The target is the addiction module antidote protein HigA from Capnocytophaga.

Target sequence: MARKKLTPFIATTPGEVLKDELIERGLTVTELSSFMGIAPSYIDDIINAKNSIDASIALSLEKALEIPAIFWLNLQSQYDLDSRNIKQKQSIEERDLVLCE

Starting binder sequence: SLMEKEVKIAAAEIIEAIKIANKYLSEEEQFEMVEKIAEELGEKESKEFLEELIKELAKRAKKIKDKDNKSMVYYMIVILRKIIKQIEAEEQ

This is the structural model for those sequences.
């Protein structure tokens, strides 16, 4: 039986985690965006996985929510890595057929 | 209440396990330990217990200075929330 290594919550996007945390705290997107000094639509895009959490956003989230920036960056990095690995495997398989590797 | 006491004991034990694991286990092993603990709690405890445990863990996490340990407690919280969502979906 194979276990997942290095990916303890692959199925959860960073935006989903942010949304859940806001609900738990009773904070609105408007309140969070005002504290962070960014547009509410930017936070909505993170929640909906349309934007990534970069270092600047992770640091701002740490200040706003007191959850370490490294937590947010690790979530984003793992999500990006899993997405990239799937796309990379598909691309290599297609190129093998064309290039006769 | 009895549940409140049990929740506080569980939260303290989880955080202590995370602190010890940070000293002796690889990051991969730490994630595996946290996942296993959360899954066992999800099998044995009520949804109400898990909800109160999340609140107690978040309260204690605010006092943790070590960012790696603090992050791992929030990883536990994320897994527990996912288990609660699964329980709620099964109730439909």
């Amino acid at each position: 039986m194979a276990r997942k290594k290095l990916t303890p919550f692959i199925a959860t996007t960073p935006g989903e985690v942010l949304k859940d945390e806001l609900i738990e705290r009773g904070l609105t997107v408007t309140e969070l965006s005002s504290f962070m000094g960014i547009a509410p639509s930017y936070i909505d895009d993170i929640i909906n996985a349309k934007n990534s959490i970069d270092a600047s956003i992770a640091l701002s989230l740490e200040k706003a929510l007191e959850i370490p920036a490294i937590f947010w960056l690790n979530l984003q990095s793992q999500y990006d890595l899993d997405s990239r690995n799937i796309k990379q495997k598909q691309s290599i398989e297609e190129r093998d057929l064309v290039l006769c590797e | 209440s009895l549940m409140e006491k049990e929740v506080k004991i569980a939260a303290a034990e989880i955080i202590e396990a995370i602190k010890i694991a940070n000293k002796y286990l690889s990051e991969e092993e730490q994630f595996e330990m946290v996942e296993k603990i959360a899954e066992e709690l999800g099998e044995k405890e009520s949804k109400e217990f898990l909800e109160e445990l999340i609140k107690e863990l978040a309260k204690r996490a605010k006092k943790i200075k070590d960012k790696d340990n603090k992050s791992m407690v929030y990883y536990m919280i994320v897994i527990l929330r996912k288990i609660i969502k699964q329980i709620e979906a099964e109730e439909q």

All structures and binding effects described here are inferred by computation, and none has been measured.

## Mutant 1

E35R leaves predicted affinity about the same as that of the starting design, which remains the reference. Glu35, in the binder's second helix, rests against target Pro8, whereas the arginine finds no lasting partner. Elsewhere, binder Lys82 gains a hydrogen bond to target Thr12. The Pro8 contact appears to be either minor or offset by this gain.

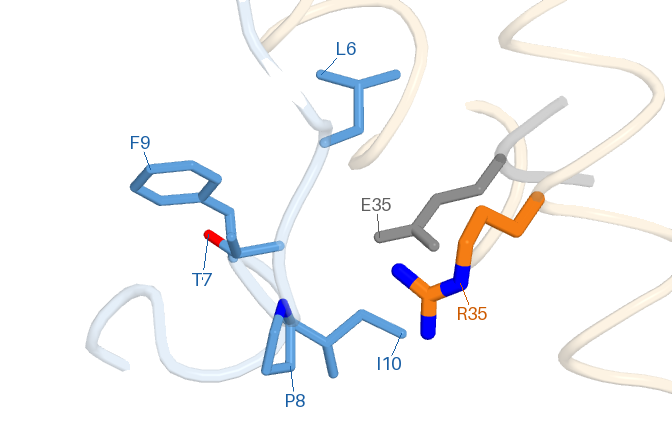
E35R near target Leu6, Pro8 and Phe9, with the old side chain in gray, the new one in orange and target residues in blue. Throughout, dashed lines are the polar contacts of just the one model drawn; the text goes by what most predictions agree on, which may be fewer bonds.

## Mutant 2

Y74F is predicted to bind about as well as the reference and is not kept. In the binder's fourth helix, phenylalanine lies against target Ile67 and Phe71 just as tyrosine does, suggesting that this hydrophobic contact needs no hydroxyl. Binder Arg81 stops packing against target Asp20, at no evident cost.

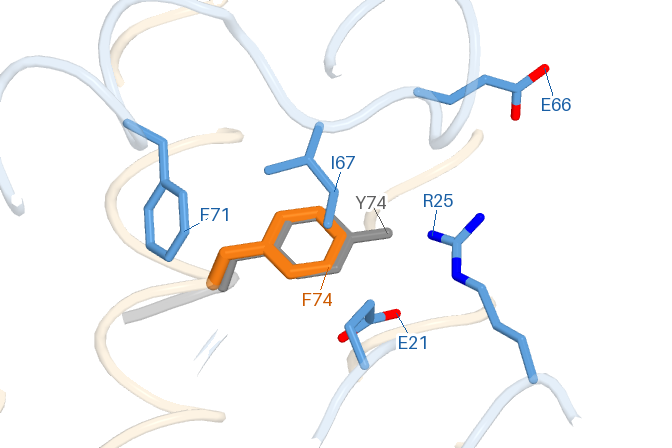
Y74F with target Ile67 and Phe71.

## Mutant 3

With K67E, I79L and R81Y together, predicted affinity falls sharply, and the reference stands. All three positions lie in the fourth helix. In the reference, binder Lys67 and Arg81 form salt bridges with target Glu62 and Glu21, respectively, and Ile79 contacts target Phe9. The mutant has no reliable modelled pose, so its contacts cannot be read. Removing positive charges that face acidic residues is a plausible cause, but no single substitution can be blamed.

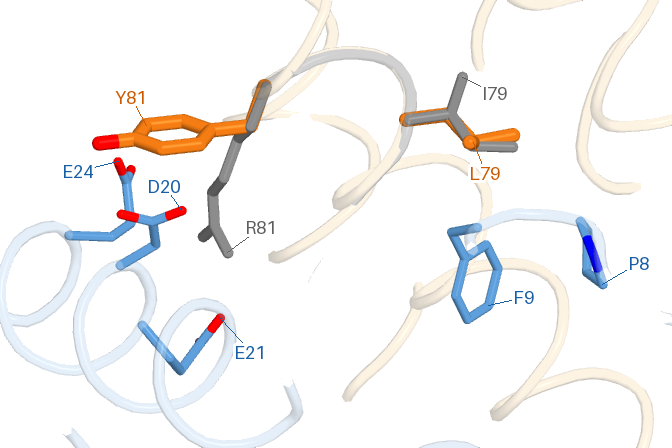
R81Y and I79L laid onto the reference pose, near target Phe9, Asp20, Glu21 and Glu24.

## Mutant 4

The combination of E27I, E28A and S71H comes out far behind in the prediction and is discarded. In the second helix, binder position 27 loses a marginal contact with target Asn74, and position 28 loses its packing on target Leu6. In the fourth, His71 retains the serine's contact with target Phe71, reaches Ile70 and hydrogen-bonds to Asn74. The binder also moves on the target, perhaps to accommodate the larger ring, although the substitutions cannot be separated.

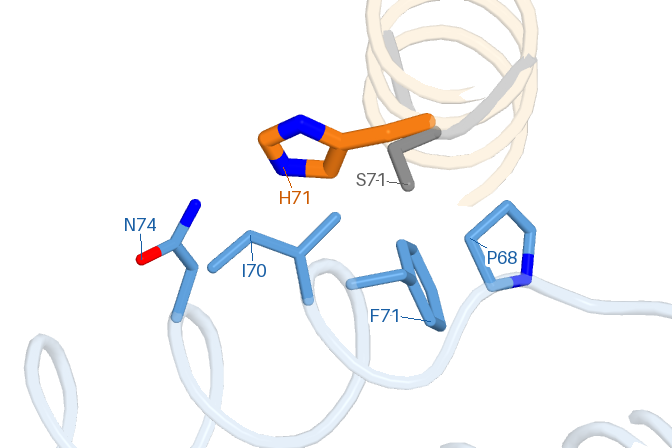
S71H near target Ile70, Phe71 and Asn74, with the old binder laid onto the new pose.

## Mutant 5

I79Q is predicted to bind better and becomes the reference. Ile79, in the binder's fourth helix, packs against target Phe9, while the polar glutamine makes no persistent contact. The pose shifts, bringing binder Phe31 against target Asn74 and letting binder Ser71 hydrogen-bond to the backbone of target Phe71. The benefit therefore seems indirect: giving up a hydrophobic contact may free the binder to settle into a more favorable position.

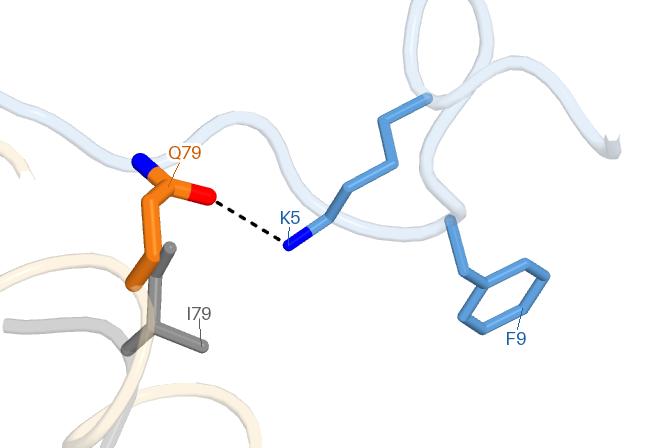
I79Q with target Lys5 and Phe9.

## Mutant 6

Predicted affinity rises when E27L, K55Q and A58R are added, and this mutant replaces the reference, carrying I79Q with it. In the binder's third helix, Ala58 has no stable partner, but Arg58 forms salt bridges with target Glu21 and Glu24 and packs against the latter. Gln55 hydrogen-bonds to Glu24, which the lysine only grazes. Binder Tyr75 also gains a hydrogen bond to target Gln78.

There are apparent costs: Arg58 sits near the like charge of target Arg25, and Leu27 cannot make the hydrogen bond to target Asn74 that Glu27 makes in the shifted pose. Closer engagement of the acidic patch probably outweighs these, though the credit belongs to the set.

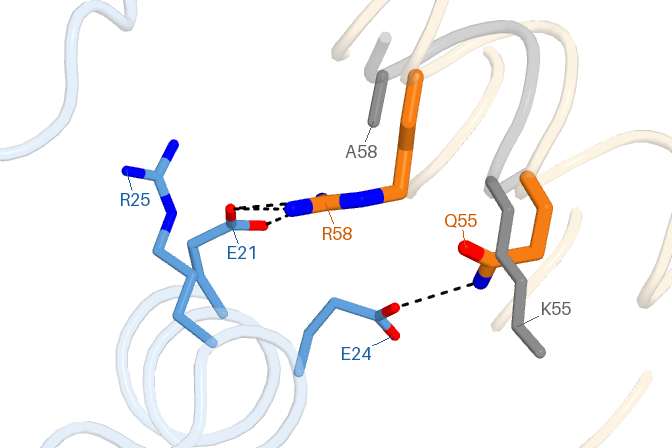
A58R and K55Q with target Glu21, Glu24 and Arg25.

## Mutant 7

The mutant carrying E48K, R58M and Y74W is predicted to bind much worse and is dropped. Binder position 48 has no sustained contact in either form. Neutral Met58 merely brushes target Glu21 and Glu24, where arginine forms salt bridges. Trp74 keeps the contacts with target Ile67 and Phe71 and extends to Glu21. The pose changes, separating binder Tyr75 from target Gln78 and undoing the packing of binder Arg81 on target Asp20. The lost charge at position 58 is a likely contributor, but is not tested alone.

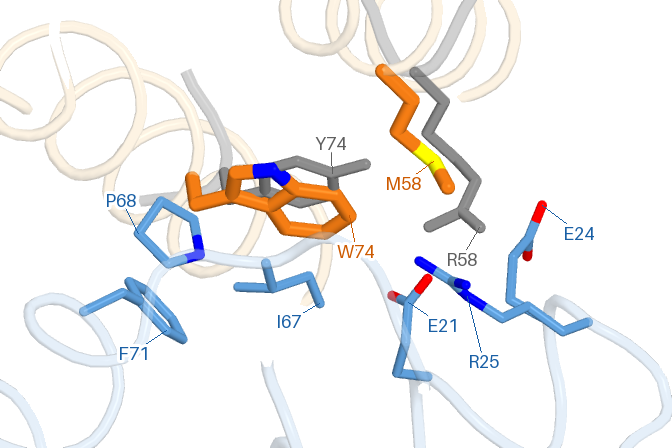
Y74W and R58M with target Glu21, Glu24, Ile67 and Phe71.

## Mutant 8

Y75K, R81F and I83M together put the design far behind in the prediction, so the reference is retained. In the reference, binder Tyr75 packs against target Leu75 and Gln78, Arg81 pairs with target Glu21 and Glu24, and Ile83 has no regular partner. No dependable pose emerges for the mutant. Placing a charge beside a leucine and a nonpolar ring among carboxylates may mismatch both surfaces.

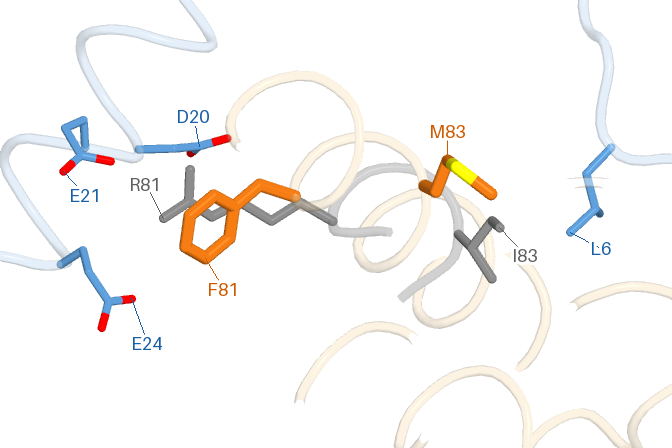
R81F and I83M laid onto the reference pose, near target Leu6, Asp20, Glu21 and Glu24.

## Mutant 9

Predicted affinity falls steeply with Y75M, V78Y and R81T, and none is carried forward. Binder Met75 contacts target Phe71 in place of Leu75 and Gln78. Tyr78, much bulkier than valine, keeps target Val17 but exchanges Phe71 for Thr12 and Leu75. Thr81 is short and uncharged, and the salt bridges to target Glu21 and Glu24 disappear. The binder shifts, and its Lys85 loses target Glu16. The combined changes seem to spoil the fit of the fourth helix.

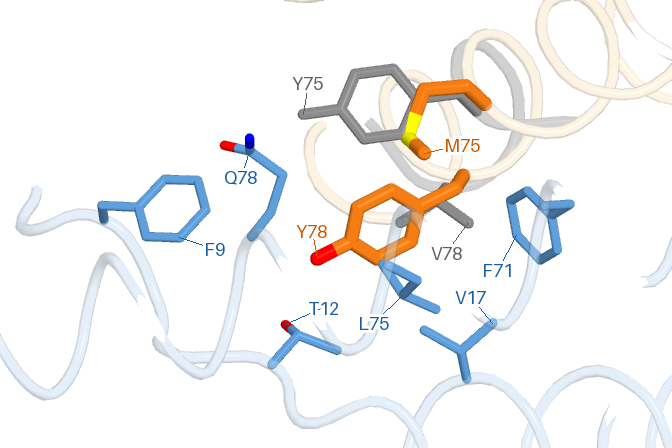
V78Y and Y75M with target Thr12, Val17, Phe71, Leu75 and Gln78.

## Mutant 10

Y74W alone comes out level with the reference in the prediction and is not adopted. The larger ring preserves packing on target Ile67 and Phe71 and adds Glu21, while binder Arg58 loses its salt bridge to target Glu24. These effects may cancel. Tryptophan by itself thus does not account for the result of mutant 7.

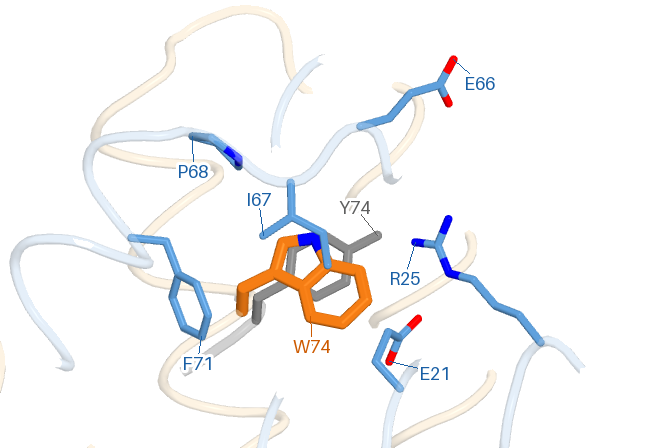
Y74W with target Glu21, Ile67 and Phe71.

## Mutant 11

Combining E43D, Y74W and R81I has little effect on predicted affinity, and the reference stays. Binder position 43 gives up a faint contact with target Arg3, and Trp74 packs as in mutant 10, again with Arg58 losing its bridge to target Glu24. Ile81 only skims target Asp20 and cannot pair with Glu21 or Glu24. The contacts do not explain why this is tolerated, but Arg81 is evidently dispensable in this background.

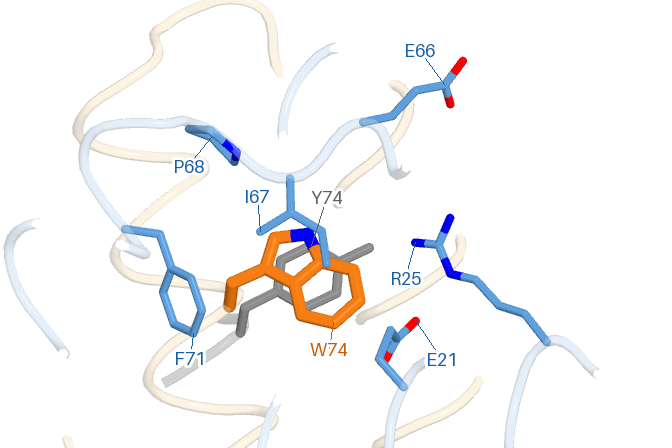
Y74W in mutant 11, with target Glu21, Ile67 and Phe71.

## Mutant 12

With E35H, E45Q and R81Y, the binder is predicted to bind worse, leaving the reference in place. Binder position 35 loses a slight contact with target Gln78, and loop position 45 has no steady partner before or after. Tyr81 offers a hydrogen bond to target Glu24 in place of the arginine's salt bridges, and binder Lys85 parts from target Glu16. Weaker charge pairing may contribute, although mutant 11 shows that removing Arg81 is not always costly.

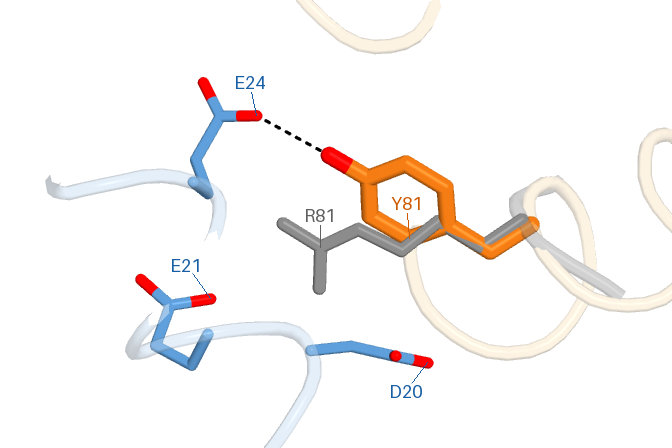
R81Y with target Asp20, Glu21 and Glu24.

## Mutant 13

F31A, Y74F and K82L yield no clear change in predicted affinity and are set aside. Binder Ala31 lacks the ring that rests on target Asn74 and Gln78, while Phe74 preserves the tyrosine's packing. Leu82 sits against target Thr12, which lysine hardly reaches. Binder Glu35 gains a hydrogen bond to target Gln78, and Lys85 loses its bridge to target Glu16. The gains may balance the losses, or these contacts may each matter little.

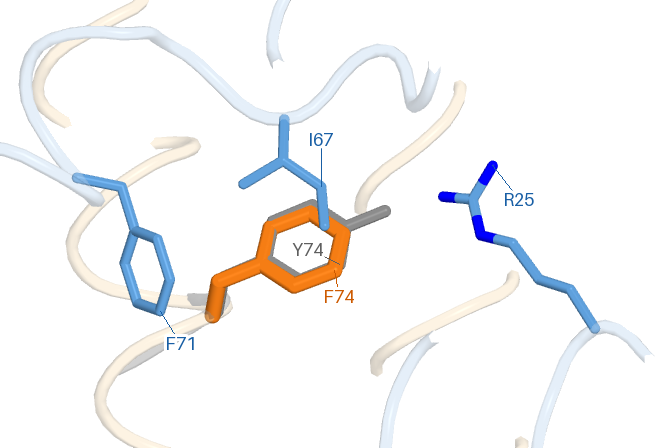
Y74F in mutant 13, with target Arg25, Ile67 and Phe71.

## Mutant 14

The set F31Y, D68N and R81Q comes out behind in the prediction and is not retained. Binder Tyr31 stays against target Gln78 and turns the packing on Asn74 into a hydrogen bond. Position 68 remains at the fringe of target Ile70. Gln81 loses the salt bridges to target Glu21 and Glu24, the most visible loss, though mutant 11 cautions against treating that as the whole explanation.

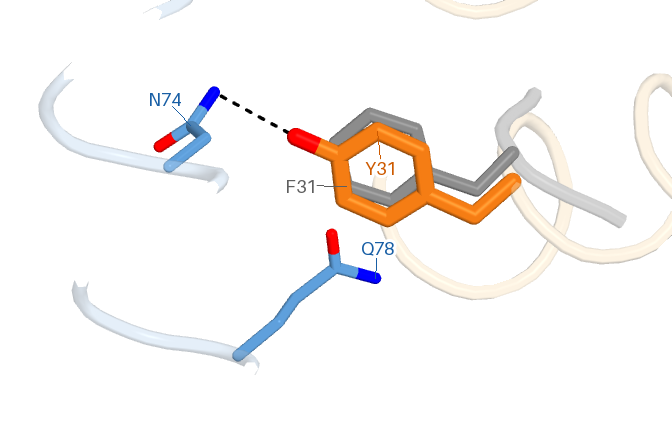
F31Y with target Asn74 and Gln78.

## Mutant 15

Predicted affinity is essentially unchanged by E39L, which is not kept. Glu39, in the binder's second helix, lightly touches target Lys5 and Thr7, whereas leucine packs against Leu6. The pairing is chemically suitable, but it involves a loop near the target's N-terminus that may be too mobile to give much support.

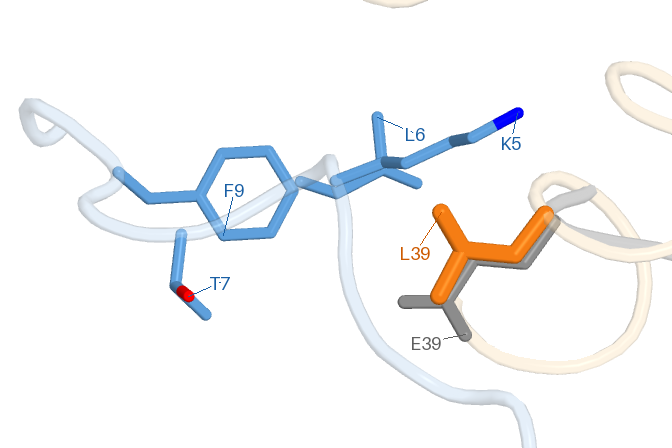
E39L with target Lys5, Leu6 and Thr7.

## Mutant 16

Q55M is predicted to bind far worse, and the reference keeps its glutamine. Methionine is similar in size but cannot donate the hydrogen bond to target Glu24, and it makes no stable contact. The pose shifts: binder Phe31 leaves target Asn74 and Gln78, binder Tyr75 leaves target Leu75, and binder Glu35 meets target Leu6. This isolated substitution suggests that Gln55 helps hold the whole binder in position.

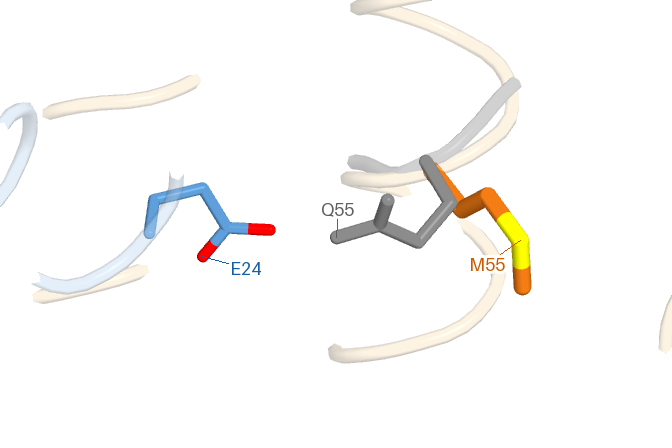
Q55M with target Glu24.

## Mutant 17

Predicted affinity falls with Q55E, K67R and R81H, so the reference is unchanged. Binder Glu55 loses the hydrogen bond to target Glu24, as expected of a like-charged side chain. Arg67 maintains the salt bridge to target Glu62 but not the packing on Pro68, and His81 makes no lasting contact. Binder Arg58 and Lys85 also lose their bridges to target Glu24 and Glu16, respectively. The result is consistent with a general loosening from the acidic patch.

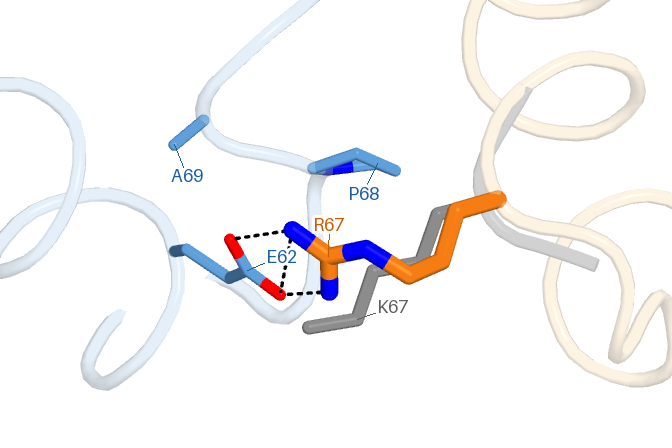
K67R with target Glu62 and Pro68.

## Mutant 18

Q86F is predicted to bind much like the reference and is not adopted. Gln86, late in the binder's fourth helix, has no consistent partner, while phenylalanine packs against target Leu6. As with E39L, hydrophobic contact with this loop brings no apparent benefit.

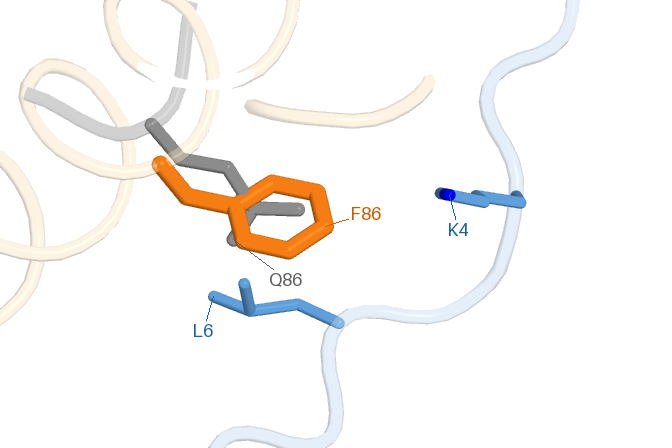
Q86F with target Lys4 and Leu6.

## Final design and preferences of the target

The best design is mutant 6, which carries E27L, K55Q, A58R and I79Q. It is predicted to bind far better than the starting design, with a confidently modelled interface.

Final binder sequence: SLMEKEVKIAAAEIIEAIKIANKYLSLEEQFEMVEKIAEELGEKESKEFLEELIQELRKRAKKIKDKDNKSMVYYMIVQLRKIIKQIEAEEQ

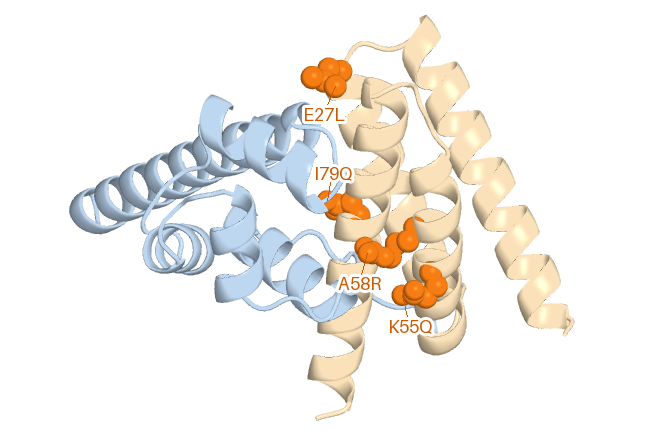
The final complex, with the target in pale blue, the binder in pale orange and side chains that differ from the start as orange spheres.

The predictions favor hydrogen-bond donors and positive charges facing the target's acidic patch of Glu16, Asp20, Glu21 and Glu24. Binder Gln55 has the most direct support, since methionine alone causes a large predicted loss. Arg58, Arg81 and Lys85 supply the salt bridges, though some of these can be lost without penalty. Mutants replacing Arg81 fare worse except for the one with isoleucine, and all include other substitutions. Nearer the start of the fourth helix, binder Lys67 pairs with target Glu62, and Lys70 hydrogen-bonds to the backbone of target Glu66.

Against target Val17, Ile67, Phe71 and Leu75, the predictions favor close nonpolar packing. Binder position 74 accepts tyrosine, phenylalanine or tryptophan. The small Ser71 and Val78 and the aromatic Tyr75, which also hydrogen-bonds to target Gln78, appear worth preserving, although they are altered only in combinations. Binder Phe31 contacts target Asn74 and Gln78 but is replaceable in at least one background, and polar glutamine is preferred to isoleucine at position 79.

The predictions argue against a nonpolar residue at binder position 55 and, less directly, against acidic residues at 55 or 67, loss of charge at 58, and added bulk at 71 or 78. Extra hydrophobic contact with target Leu6 offers no predicted gain.